# A minibinder against an enoyl-CoA hydratase/isomerase family protein

The target is an enoyl-CoA hydratase/isomerase family protein from Paraburkholderia strydomiana.

Target sequence: MFVGEPTPARACDIRIATRAARFALPETRWGILPGGGGTQRLGKIGGLGIAMKMILTGDEISADFALNCGLVTDLVDRRELENAALAIAGRIVKNGPLAVVSARQALLASFEVSMKQGLAKEAELQRNLLLTEDATEGVAAFAARRQPTYKGC

Starting binder: RRLRRRVRIDDPDAAIDELAELALELLRERPGARVRVRVRLPDQVFRLVAIPPDVVILVNEGPARPSDPPNEADIEVD

Modelled complex:
Amino acid sequence: MFVGEPTPARACDIRIATRAARFALPETRWGILPGGGGTQRLGKIGGLGIAMKMILTGDEISADFALNCGLVTDLVDRRELENAALAIAGRIVKNGPLAVVSARQALLASFEVSMKQGLAKEAELQRNLLLTEDATEGVAAFAARRQPTYKGC
Amino acid sequence: RRLRRRVRIDDPDAAIDELAELALELLRERPGARVRVRVRLPDQVFRLVAIPPDVVILVNEGPARPSDPPNEADIEVD
Repeated sequence: MFVGEPTPARACDIRIATRAARFALPETRWGILPGGGGTQRLGKIGGLGIAMKMILTGDEISADFALNCGLVTDLVDRRELENAALAIAGRIVKNGPLAVVSARQALLASFEVSMKQGLAKEAELQRNLLLTEDATEGVAAFAARRQPTYKGC
Repeated sequence: RRLRRRVRIDDPDAAIDELAELALELLRERPGARVRVRVRLPDQVFRLVAIPPDVVILVNEGPARPSDPPNEADIEVD
């Protein structure tokens, strides 16, 4: 039996899968509800209607369906898994690390607070980033058409 | 120096979250390293890739093979 855990991986920010992957939250078949944040995260990631159907029926969904509803961002062949994950990682690590942390924080806040509060958080994070050496380096590297060298400060 | 560990999974429902946090802790101890985890659950195999400073990619590999020992994770830090 396949048990995919698309939402218990809250510590995971990006999800990719093989075409053979299957996803289900079947706990109502046993008289209990999905734990590990399943009832809270699935609807935010893939849409409330998809979450209701998956959780209330316990039905399995395919990898293609998971891609189409946004539970995963990429489908890859099993032989390409490491290369695909490392390629995404490579595109992130080339960016400013403080900017990556701040952007992640702003994205997560959008699910917890009002639009007004979220925009205030975004502006605060941006003001702090603009004071960093990395922000100066980013602008300088762009103007010089070179790769930036970020130091996290 | 490369580090390899194997850990047993006592609670499959919590495994991905717990191993993702462990991967990030290991990355913070060695910021220039790559931290990769392969998680074998009874029905499925996952990979976690920790990326500085605090991002984790989850890869669902799909069904476990009969030869894969269940309820274990392999952790590599290099």

Every structure and binding outcome described here comes from computational prediction, with nothing measured.

## The binder's fourth strand and first helix

Round 1. Once D54G and V55I are introduced into the binder, its predicted interaction with the target strengthens. Both sit at the start of the fourth strand. Glycine gives up the salt bridge from D54 to target R104. V55 rested against target D13, and the longer isoleucine also reaches target I92 and V100. This added hydrophobic contact plausibly outweighs the lost charge pair, though neither mutation is tested alone. The design becomes the parent, against which new mutations are compared.

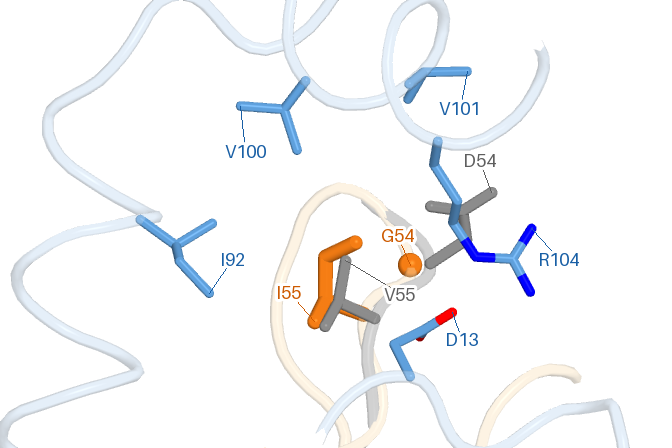
Binder mutations V55I and D54G beside target D13, I92, V100 and R104, with old side chains gray, new ones orange and target residues blue. These views use one predicted model apiece and draw its polar contacts as dashes; only those that persist from model to model count as bonds in the text.

Round 2. With D43I and I57Q, the binder is predicted to hold the target far more loosely than the parent does. No reliable complex emerges, so only the old contacts can guide us. Loop residue D43 touched target V3, while fourth-strand I57 nestled among target I14, A85, I88 and A89. A polar amide would find little to hydrogen-bond with among those side chains, making I57Q the likelier cause. The parent stays.

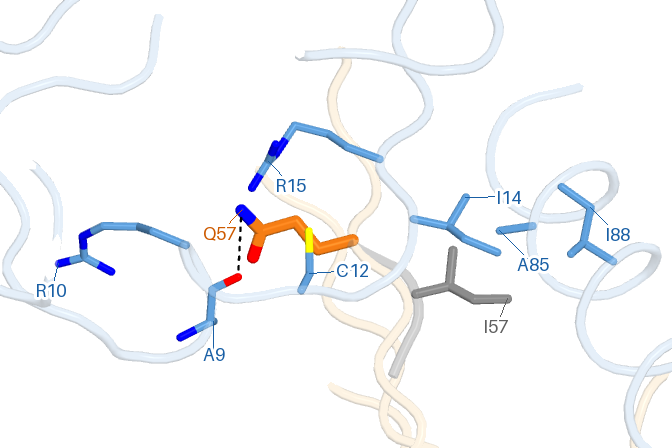
I57Q shown with target I14, A85 and I88.

Round 3. Predicted binding after D17W and G54Q deteriorates sharply. In the first helix, position 17 trades contact with target A9 for target P8, while Q54 only grazes target D13 and R104. These modest shifts do not explain so large a drop. Both mutations are discarded.

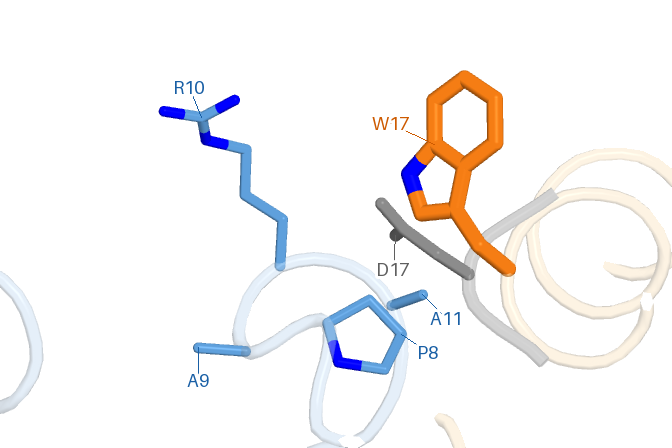
D17W beside target P8, A9, R10 and A11.

## The binder's N-terminus and central strands

Round 4. From what the model says, R1H with R34T likely enhances binding. Position 1 has no lasting contact with the target as either residue. In the second strand, R34 lay against target L86, which the shorter threonine merely brushes. The contacts offer no clear reason for the gain. Both mutations pass into the new parent.

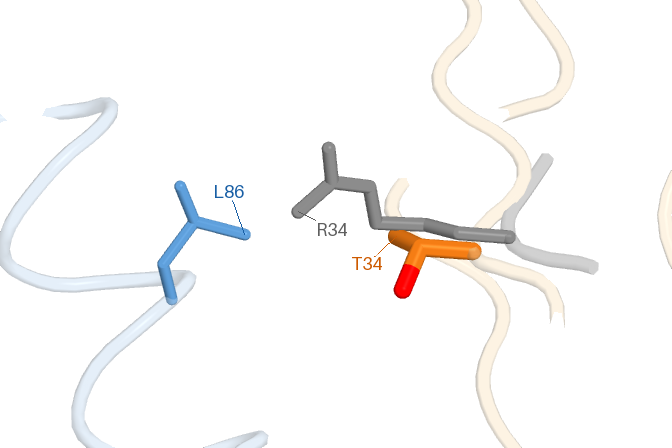
R34T next to target L86.

Round 5. Once V56R and G62Q are introduced, the modelled interaction weakens greatly. Binder V56 touches target A11 and C12, and its backbone hydrogen-bonds to target D13 and I14, as strands do in a β-sheet. Arginine keeps these contacts and adds a hydrogen bond to the A11 backbone, but brings positive charge close to target R104. Q62 makes only glancing contacts, as glycine did, and binder P53 and N60 lose touch with target P97 and A17, respectively. Charge repulsion is a plausible contributor. The parent is kept.

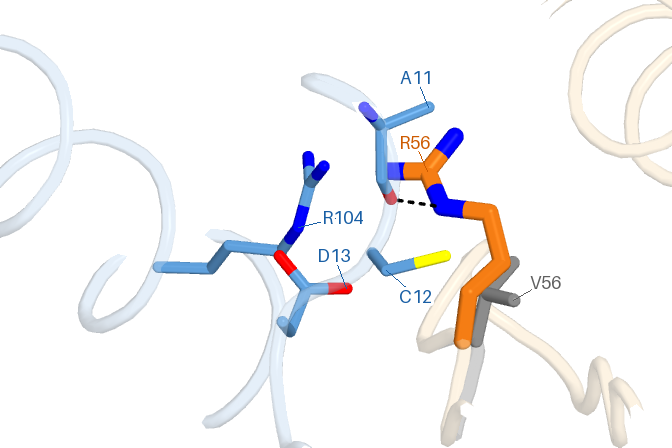
V56R with target A11, C12, D13 and R104.

Round 6. As for T34R with V59I, the binder is expected to bind much like the parent. R34 regains its contact with target L86, and fourth-strand I59 meets target I16 and L81 just as valine did. Binder I51 and I57 lose contact with target V93 and A89, respectively. Position 59 seems to accept a slightly larger branched side chain, and the neutral return of arginine cautions against crediting R34T alone for round 4. Neither mutation is kept.

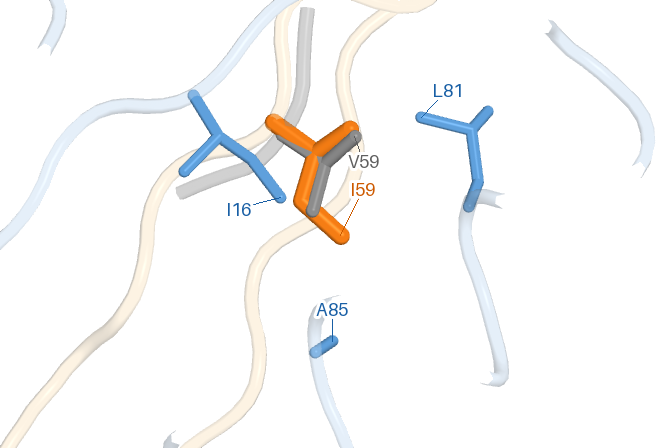
V59I beside target I16, L81 and A85.

## The two ends of the paired strand

Round 7. Predicted binding after P53N and N60L deteriorates. Binder P53, in the loop before the fourth strand, sits against target P97, V100 and V101, and asparagine loses V101. At position 60, leucine preserves the backbone hydrogen bonds to target I16 and T18 but loses contact with target A21. Poorer fit at either end could be responsible, and polar asparagine is a less natural partner than proline for a nonpolar patch. The parent stands.

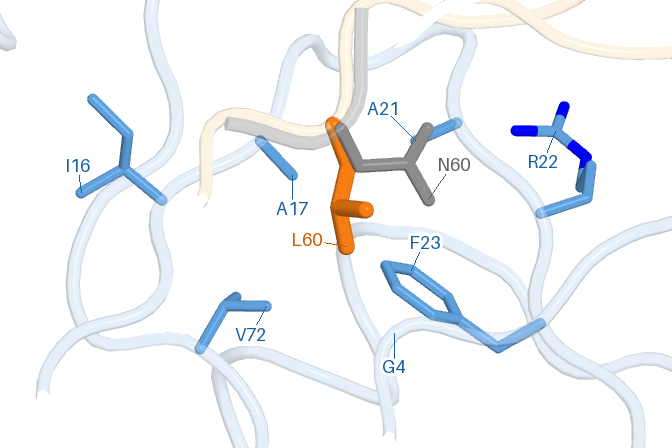
N60L among target I16, A17, A21 and F23.

Round 8. From what the model says, I51Y with E61L likely diminishes binding severely. The binder can no longer be placed with any certainty. Third-strand I51 had fitted against A89, I92 and V93 of a target helix, where tyrosine may be too bulky. Fourth-strand E61 had formed a salt bridge with target R78, which leucine cannot do. This round alone cannot separate the two, and both are dropped.

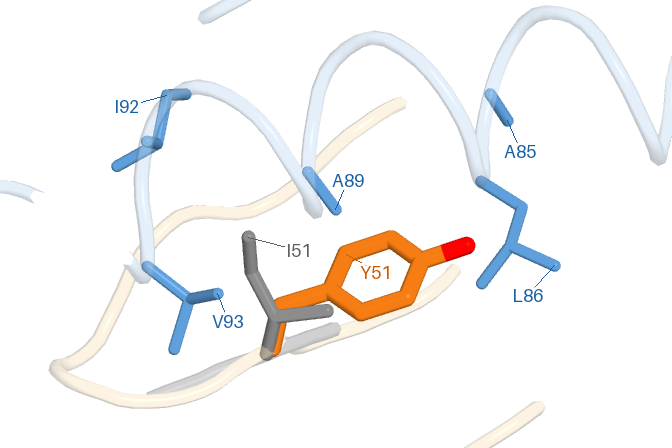
I51Y facing target A89, I92 and V93.

Round 9. Once G54Y and L58M are introduced, the predicted interaction weakens. Tyrosine, like glycine, only skims target D13. M58 retains leucine's backbone hydrogen bonds to target I14 and I16 and its contacts with target C12 and R15, but loses target P8. Binder R38 also comes near the like-charged target R78. Both rounds that enlarge G54 fare worse, hinting that glycine suits this spot, though each includes a second mutation. The parent is unchanged.

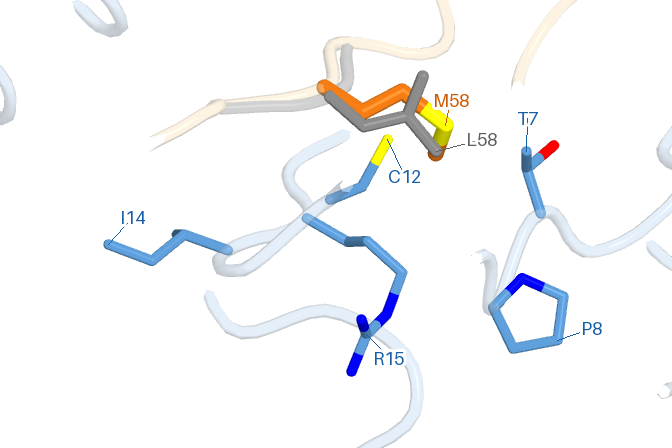
L58M with target P8, C12, I14 and R15.

Round 10. With D17Y and E61Q, the binder is predicted to bind about as tightly as the parent. Y17 leaves target A9 and hydrogen-bonds to the backbone of target G36. Q61 loses the salt bridge but still lies against target R78 and L81 and keeps its backbone hydrogen bond to target T18. The charge at 61 thus seems dispensable, shifting suspicion in round 8 toward I51Y. An aromatic ring at 17 also appears tolerable. Neither mutation is carried forward.

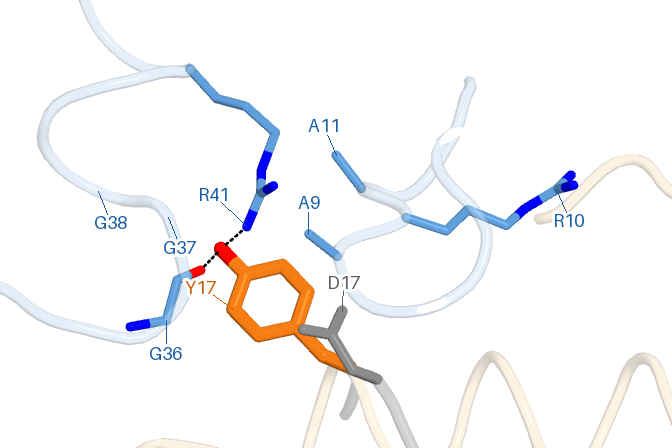
D17Y near target A9, G36 and R41.

## The binder's third and fourth strands

Round 11. Predicted binding after Q44D and V56H deteriorates drastically, leaving no trustworthy complex to inspect. Binder Q44, in the third strand, had touched target V3 and G4, and aspartate is shorter and charged. Histidine replaces the compact valine beside target A11 and C12. Both replacements of V56 are larger and more polar, and both accompany steep drops, suggesting a preference for a small hydrophobic residue. Q44D could also contribute. The parent remains.

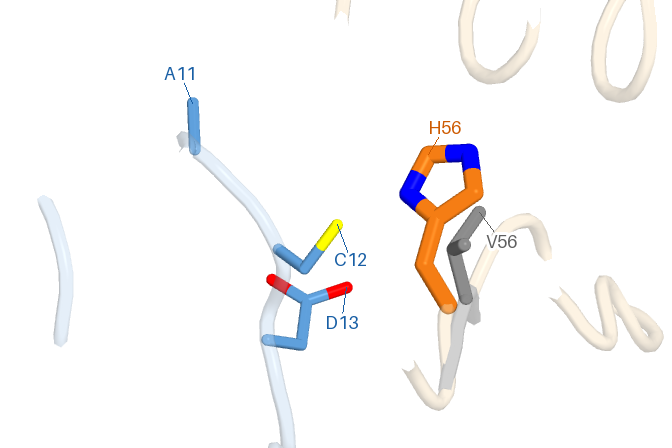
V56H beside target A11, C12 and D13.

Round 12. From what the model says, Q44F with V59F likely diminishes binding greatly. Again the binder finds no dependable position. Target I16 and L81 accommodated valine or isoleucine at 59, but a rigid ring may crowd them and disturb the strand pairing. Losing Q44 from beside target V3 and G4 is another candidate, since both of its replacements appear in much poorer designs. These mutations are set aside.

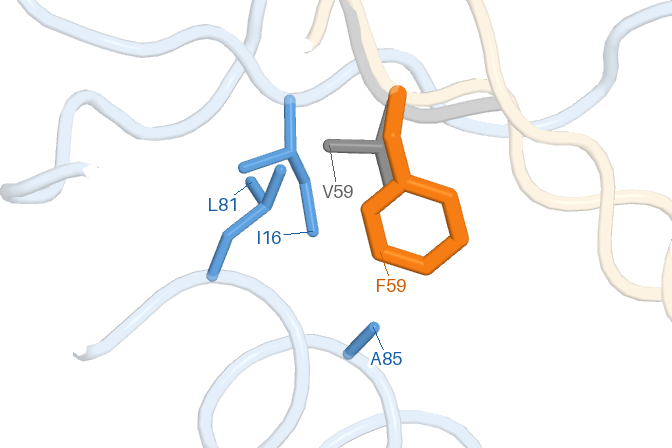
V59F with target I16, L81 and A85.

## The binder's loops and interface rim

Round 13. Once R30H and P42G are introduced, the modelled interaction strengthens. Neither loop position makes sustained contact with the target, before or after. Elsewhere, binder D43 gains a salt bridge with target R22 and binder D17 gains one with target R41, although binder D13 comes near the like-charged target E27. A flexible glycine may let neighboring D43 settle differently, but that is an inference, and R30H may share the credit. This design becomes the parent.

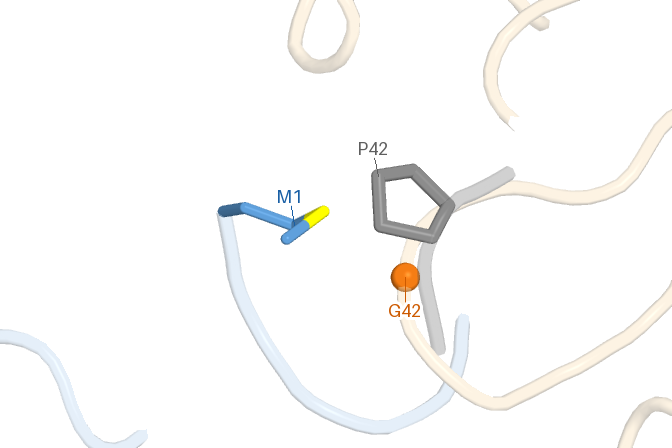
P42G shown with target M1.

Round 14. As for D10E with D17A, the binder is expected to bind much as the parent does. Loop position 10 stays clear of the target. Alanine at 17 gives up the contact with target A9, the hydrogen bond to the backbone of target R10 and the salt bridge with target R41. These links evidently add little overall, perhaps because water competes well for polar groups at an interface's edge. The parent is retained.

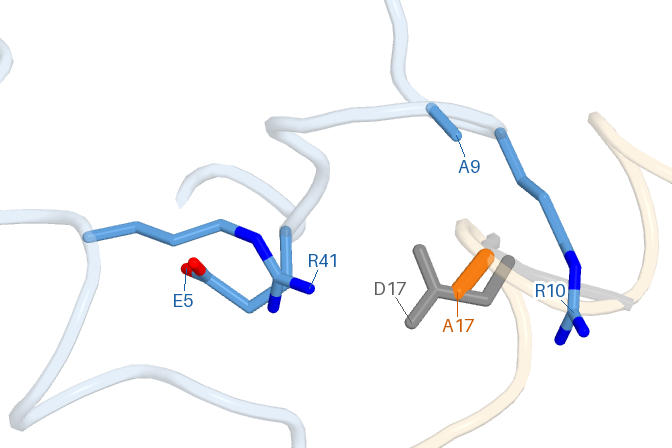
D17A near target A9, R10 and R41.

Round 15. Predicted binding after F46Y and N71G remains comparable. Third-strand F46 touched target G4 and E5, whereas tyrosine makes no lasting contact. Loop position 71 is off the interface in both designs. The contact made by F46 therefore looks peripheral. Neither mutation is adopted.

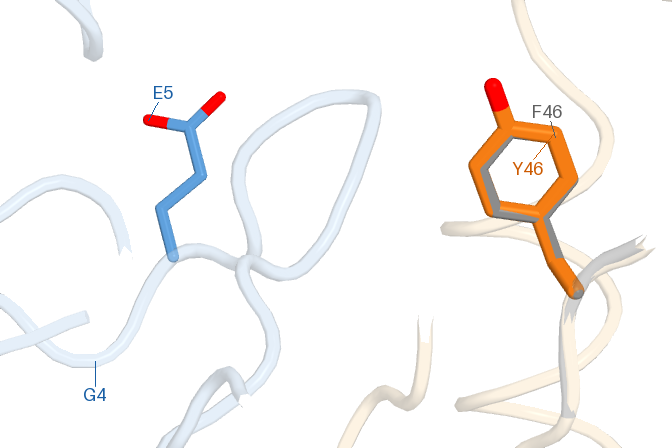
F46Y beside target G4 and E5.

## The binder's helix and the middle of the paired strand

Round 16. From what the model says, L24M with I57Y likely diminishes binding sharply, and no convincing complex forms. Binder L24, in the first helix, had only brushed target A11, while I57 sat among target I14, I88 and A89. Tyrosine probably overfills that space. Together with I57Q, this suggests that the site needs both the right size and a nonpolar side chain, although neither replacement is tested alone. The parent stays.

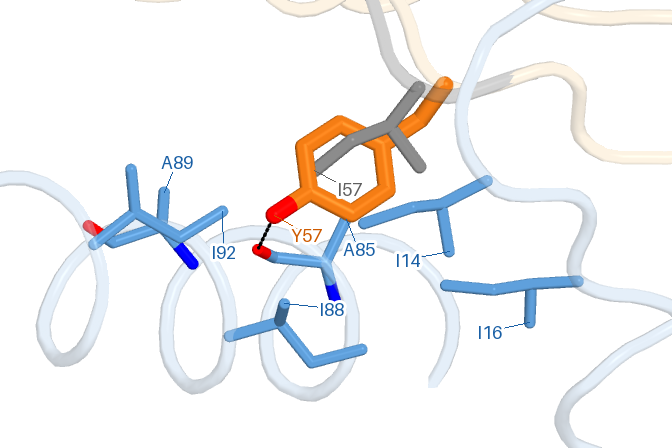
I57Y among target I14, I16, I88 and A89.

## The whole interface

The best design overall is the one from round 13. It carries R1H, R30H, R34T, P42G, D54G and V55I, and is predicted to bind far better than the starting binder, in a confidently modelled complex.

Final binder: HRLRRRVRIDDPDAAIDELAELALELLREHPGATVRVRVRLGDQVFRLVAIPPGIVILVNEGPARPSDPPNEADIEVD

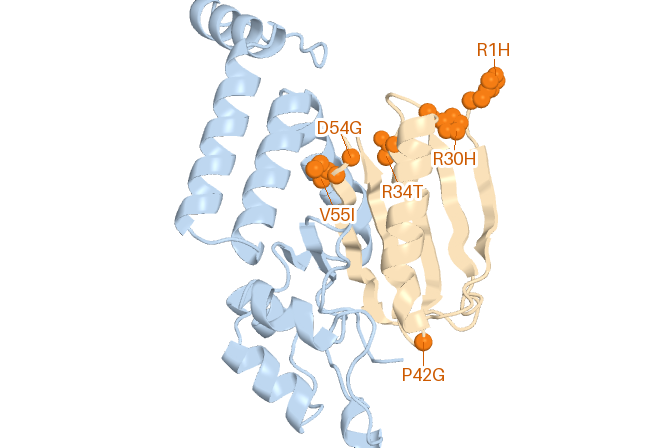
The final complex, with the target pale blue, the binder pale orange and side chains that differ from the start as orange spheres.

The predictions favor a binder that lays a strand along target D13 to T18, with backbone hydrogen bonds from binder V56, L58, N60 and E61. Around this pairing they favor compact nonpolar side chains: I51 against target A89, I92 and V93; P53 against target P97, V100 and V101; I55 reaching target I92 and V100; V56 beside target A11 and C12; I57 among target I14, I88 and A89; and valine or isoleucine at 59 against target I16 and L81. Glycine at 54, leucine at 58, asparagine at 60 and glutamine at 44 also look worth keeping.

The rim appears more forgiving. Binder R36 and R47 pair with target E82, and binder D43 with target R22, but the salt bridges from binder positions 17 and 61 can go with little predicted cost. Because mutations came in pairs, the warnings are inferences. The predictions argue against aromatic rings at binder positions 51, 57 and 59, polar replacements at 53, 56 and 57, and a positive charge at 56, close to target R104.